# Substitutions in a nanobody designed against a GTP-binding protein

Target, a GTP-binding protein: MKKCTILVTGSRSINSDADMLKIHDLLDSCSDQIISQGKLLDALIHGDAVGVDRICAEWCTPRSVIPKSFPIPQDYYDKYGKGAGVRRNQDMLEHLLELRAKGQDVYGLAFWDGSSNGTRDMITRMKASGLAVQVHLLGKPKSKRLI

Starting nanobody, numbered sequentially: QVQLQESGGGLVQAGGSLRLSCAASERNDRIKFMGWFRQGPGKEREFAAAIYSYGRLTYYADSVKGRFTISRDNDKNTVYLQMNSLKPDDTAVYYCAAREGYGRRGLRNPNKWNYWGQGTQVTVSS

Backbone model:
């Protein structure tokens, strides 16, 4: 069975209850699509930041999907300053590309507020590497209230 | 078909505590929320608490917030309601419920919940 790994990226500002539920629904849809193709969703790569990253990691826990966490190493702050997150994002991408070279199908999912620079950077890097990337804009004003 | 079984109800004096349990007969991945409703004498069934099956999200009615805590054990398909600082107004039949789908809308509306337990009586005396 062909293994798949998803890399998720997203804005730290995307952290509401409604955001969590919408992201989990979108992850279910992605997983169902992969399963319908006869493939196995093996792992989800994330940066362990507040918001999208941790929301996606929580989705993995009850579902045999390995949450592969890439928190920013402490020495990256000293070495790169404001660029620490960008360097960690590159580490995540390099790991994903290694999996592709080993024969996995790999995908990018972005949950973006439309403005955060870290998420924009990661979307750009994934596309430049030839990855299929789905971008979901969250926080749109058309959400209806609970009845 | 999922069946829900409550336990832990009873008689307690005001200021006391009880812990309700609700066991689901099987795992059902379409169930995204489990929770508790209550129906006091002469009142309509009202929302008390809910918990999301796959994360940390919990929701409480204003009347129980800070006194009640909902929690879960996914390995046992069981949800708990820890009720502290109980008041006579908390006297009710407490119903466990389960809901399919991710929508946050209607969590407080009993008509939007798919599965119901039989209920367990909680009586808080003065």

None of these binders has been made or assayed, and all structures and binding effects are computed predictions.

1. L57S, in CDR2, gives a far poorer predicted binder. L57 lies against target D17, M20 and L21, whereas the serine candidate has no reliable placement on the target. A small polar side chain probably cannot cover this largely hydrophobic stretch of helix.

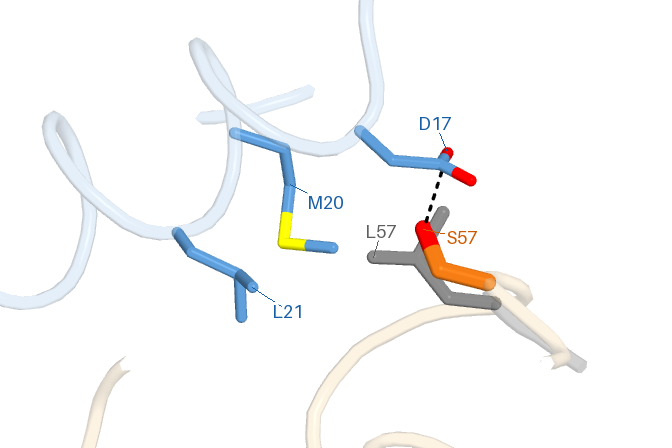
L57S beside target D17, M20 and L21, with the old side chain gray, the new one orange and target residues blue. Each close-up shows one of several predicted models, with close polar atoms joined by dashes; a bond that most other predictions lack is treated as absent in the text.

2. With Y102F and R105K in CDR3, predicted binding is reduced. Y102 rests on target L21, H24, D25 and D28 and hydrogen-bonds to target D28 and R63, while R105 has no lasting contact. The candidate cannot be positioned with confidence. Loss of the tyrosine hydroxyl may matter, but neither substitution is tried alone.

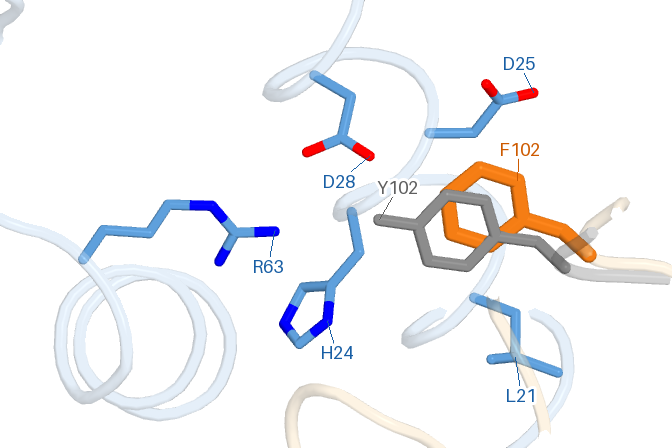
Y102F with target L21, H24, D25, D28 and R63.

3. Y102I with R105D sharply reduces predicted binding. Again no dependable complex emerges. Isoleucine lacks the ring and hydroxyl of Y102, and aspartate reverses the charge at binder position 105, so either could be responsible.

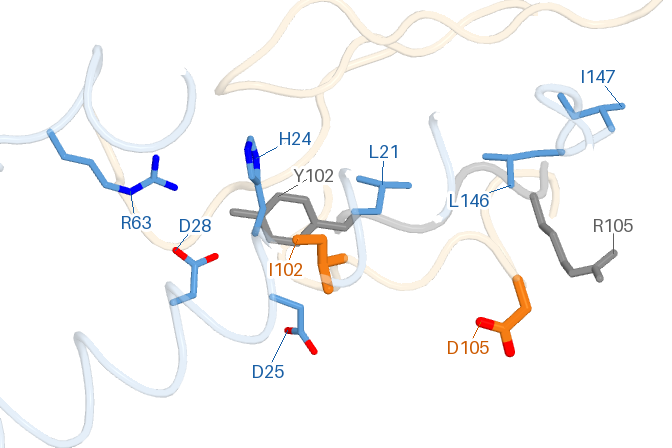
Y102I and R105D with target L21, H24, D25, D28, R63, L146 and I147.

4. L57P yields a better predicted binder, which becomes the parent sequence. Proline keeps the contacts with target D17 and L21 but gives up M20. Nearby, binder Y54 gains contact with target H24 and E58 and a hydrogen bond to the backbone of target W59. Proline restricts backbone motion, so it may hold CDR2 in a shape that seats Y54 more fully.

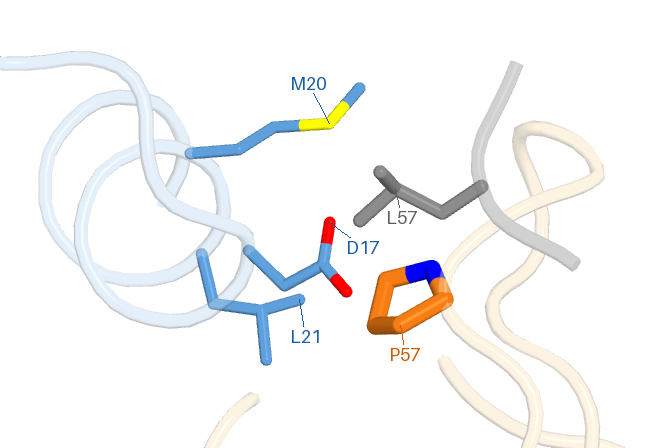
L57P with target D17, M20 and L21.

5. D29Y, Y102I and R104E together improve predicted binding, and all three are carried forward. In CDR1, Y29 reaches target R63, where D29 had no stable contact. I102 still covers target L21, H24 and D25 but loses D28, hydrogen bond included. E104 touches target L21 as arginine did, presumably through its methylene groups. Binder F33 leaves target L21, and binder Y54 loses a hydrogen bond to target R63. No single substitution can be credited, but the hydroxyl of Y102 is evidently dispensable in this background.

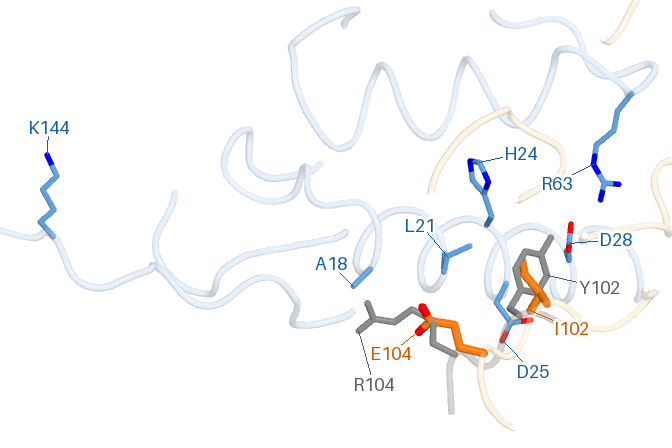
Y102I and R104E with target A18, L21, H24, D25, D28, R63 and K144.

6. F33W, in CDR1, leaves predicted binding essentially unchanged, and the parent sequence stands. The larger ring reaches target L21, which F33 no longer touches, while binder R56 loses its salt bridge to target E58. The gain and loss may offset each other.

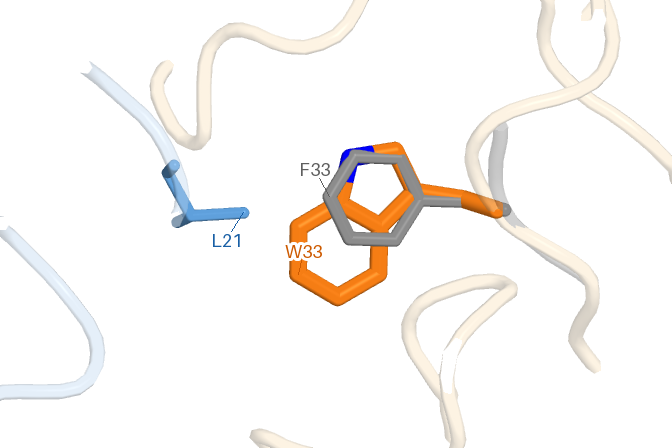
F33W with target L21.

7. F33W combined with G101R makes a better predicted binder and the next parent sequence. As in candidate 6, W33 meets target L21 and the bridge from binder R56 to target E58 is lost. The comparison points to G101R, alone or in concert with W33. Neither glycine nor arginine at this CDR3 position holds a contact with the target, so the contacts do not explain the gain.

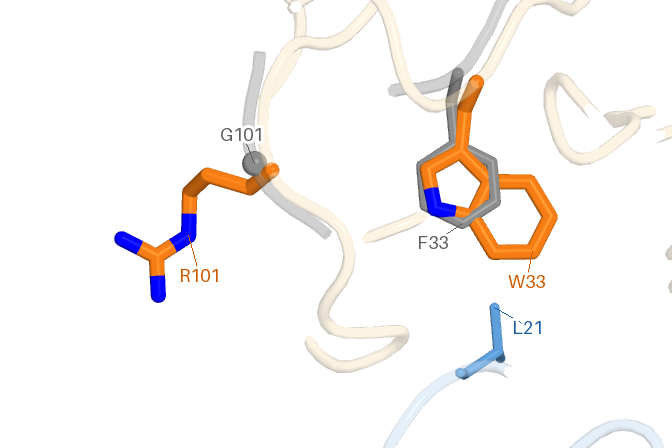
F33W and G101R with target L21.

8. Predicted binding is reduced by Y54L. The tyrosine spans target H24, E58, W59 and P62 and hydrogen-bonds to the W59 backbone, whereas leucine touches only M20 and E58. Binder R56 recovers its bridge to target E58 but leaves target M20. This site appears to favor a broad ring with a polar tip, and leucine offers neither.

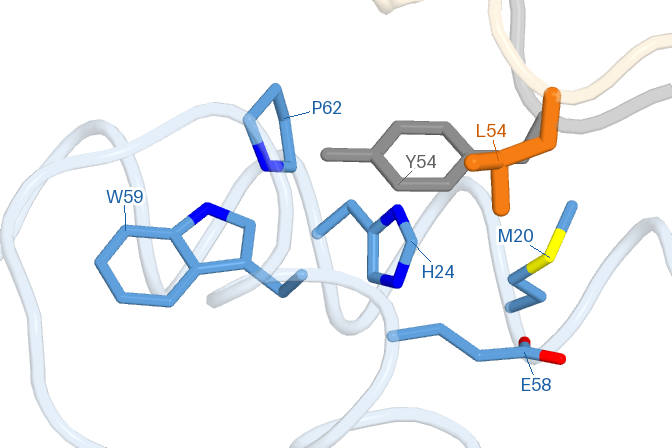
Y54L with target M20, H24, E58, W59 and P62.

9. Y29L with M34I improves predicted binding, and both enter the parent sequence. Y29 lies on target P62 and R63, while L29 keeps only P62, a suitable nonpolar partner. Binder position 34 has no persistent target contact as either residue, though it could influence how CDR1 is supported. The contacts alone do not account for the improvement, and the two effects cannot be separated.

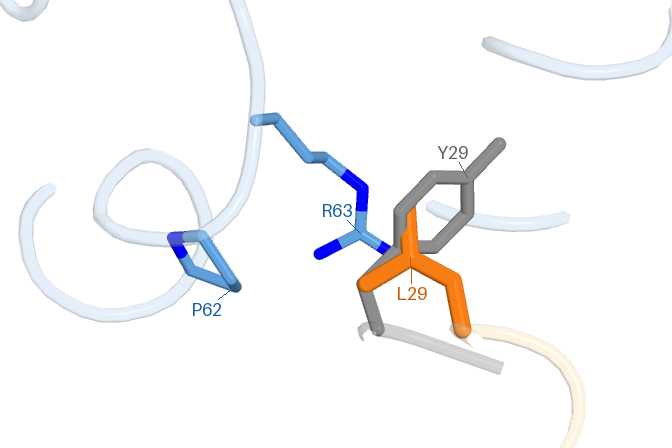
Y29L with target P62 and R63.

10. After L29I, predicted binding is about the same, and the parent sequence keeps leucine. Isoleucine retains target P62 and adds R63. The extra contact brings no evident benefit, suggesting that either aliphatic side chain serves beside this target loop.

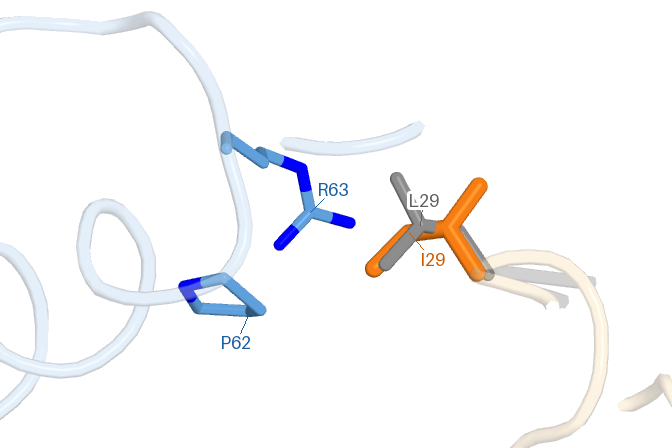
L29I with target P62 and R63.

11. The candidate carrying L29Y, P57L and N111D is a much poorer predicted binder. Y29 trades target P62 for R63, L57 touches target D17 and L21 as proline did, and binder position 111 remains without a steady contact. Binder Y54 loses target E58 and its hydrogen bond to the W59 backbone. Both interactions arrived with proline in candidate 4, which supports a role for P57 in positioning Y54, although the other substitutions may share in the decline.

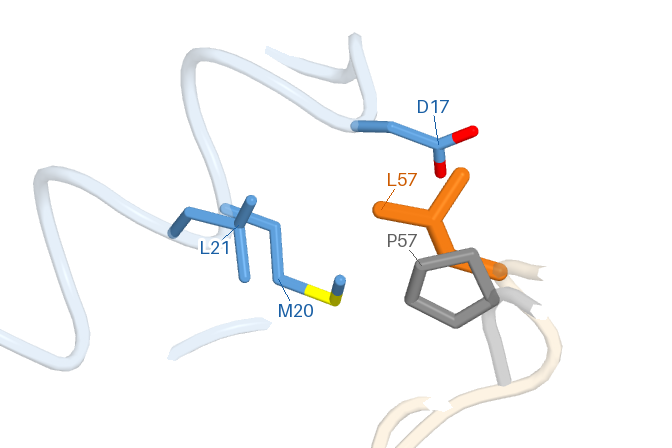
P57L with target D17, M20 and L21.

12. Y54H and P57I greatly reduce predicted binding. The nanobody adopts a different pose. Y54 had covered target H24, E58, W59 and P62, with hydrogen bonds to the W59 backbone and R63, but H54 instead touches and hydrogen-bonds to target D17. I57 keeps target D17 and loses L21. Changing both residues probably removes what holds CDR2 in its former place.

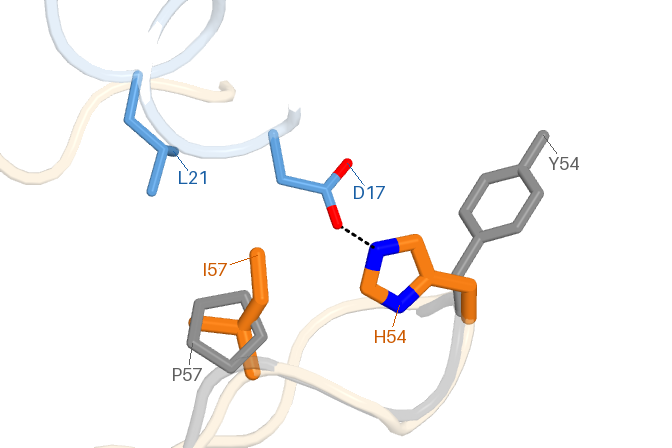
Y54H and P57I with target D17 and L21, the old binder superimposed on the new pose.

13. With K32W and R56H, the nanobody is a far poorer predicted binder. In the parent sequence, K32 forms a salt bridge with target D28, despite lying near the positively charged target R63, and R56 bridges target D17 and E58. The candidate has no trustworthy pose. Tryptophan is neutral and histidine mostly so, making the loss of charge pairing a likely cause, though the share of each is unknown.

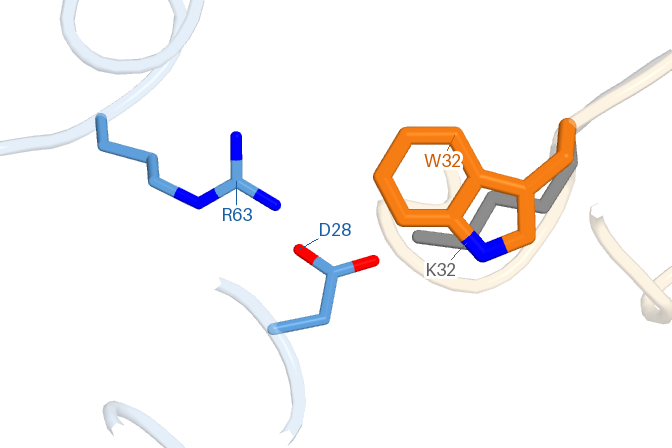
K32W with target D28 and R63, the variant superimposed on the earlier design's pose.

14. Predicted binding is strongly reduced by K32Y, P57R and E104W. No convincing arrangement on the target is found. The substitutions remove the bridge from K32 to target D28, replace the rigid proline beside target D17 and L21 with a long charged chain, and put a bulky ring where E104 meets target L21. Any of these could disrupt the fit.

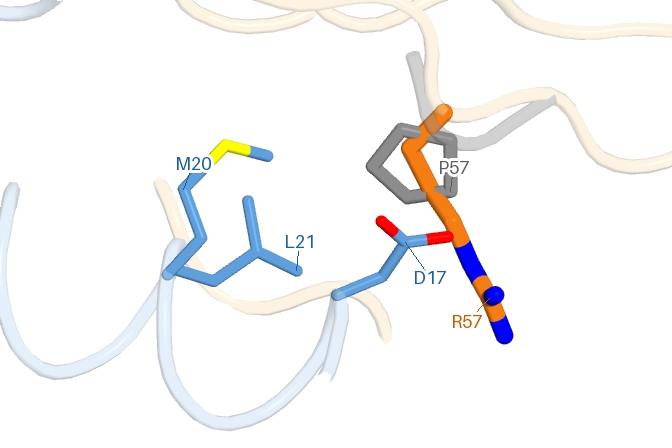
P57R with target D17, M20 and L21, the variant superimposed on the earlier design's pose.

15. W33I with Y54K produces a much poorer predicted binder. Its placement is uncertain. Isoleucine may be too short to reach target L21 as W33 does, and lysine lacks the ring that Y54 lays across target H24, E58, W59 and P62. The result agrees with candidate 8 but does not isolate either position.

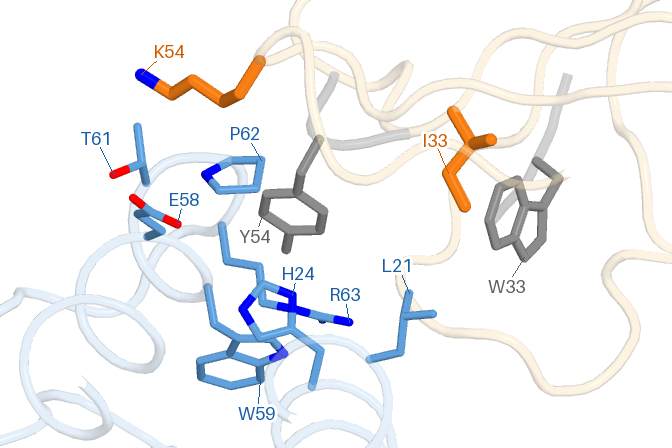
Y54K and W33I with target L21, H24, E58, W59, T61, P62 and R63.

The best design is candidate 9, a far better predicted binder than the starting nanobody, with a confidently modelled interface. It carries D29L, F33W, M34I, L57P, G101R, Y102I and R104E.

Final sequence: QVQLQESGGGLVQAGGSLRLSCAASERNLRIKWIGWFRQGPGKEREFAAAIYSYGRPTYYADSVKGRFTISRDNDKNTVYLQMNSLKPDDTAVYYCAARERIGERGLRNPNKWNYWGQGTQVTVSS

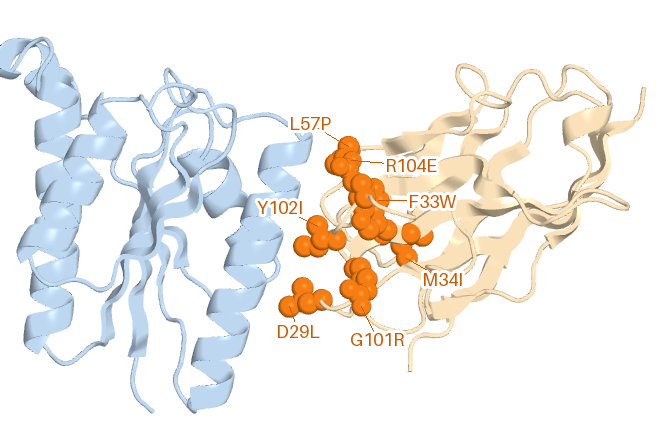
The final complex, with the target pale blue, the binder pale orange and side chains that differ from the start shown as orange spheres.

The predictions favor a binder that covers the hydrophobic center of the site and pairs with the acidic residues around it. Target L21 is surrounded by binder W33, Y52, P57, I102 and E104, so nonpolar surface suits this patch. Binder Y52, which is never varied, also contacts target M20 and hydrogen-bonds to H24. The clearest preferences lie in CDR2: tyrosine at 54, reaching target H24, E58, W59, P62 and R63, and proline at 57, which appears to position it. Positive side chains at binder 32 and 56 complement target D28 and the D17/E58 pair, respectively, while leucine or isoleucine at binder 29 suits target P62. Arginine at binder 101 is favored alongside W33, despite having no steady contact.

The predictions argue against serine at binder 57 and leucine at 54. On the weaker evidence of combined substitutions, they also disfavor other replacements of Y54 or P57 and removal of the charges at K32 and R56.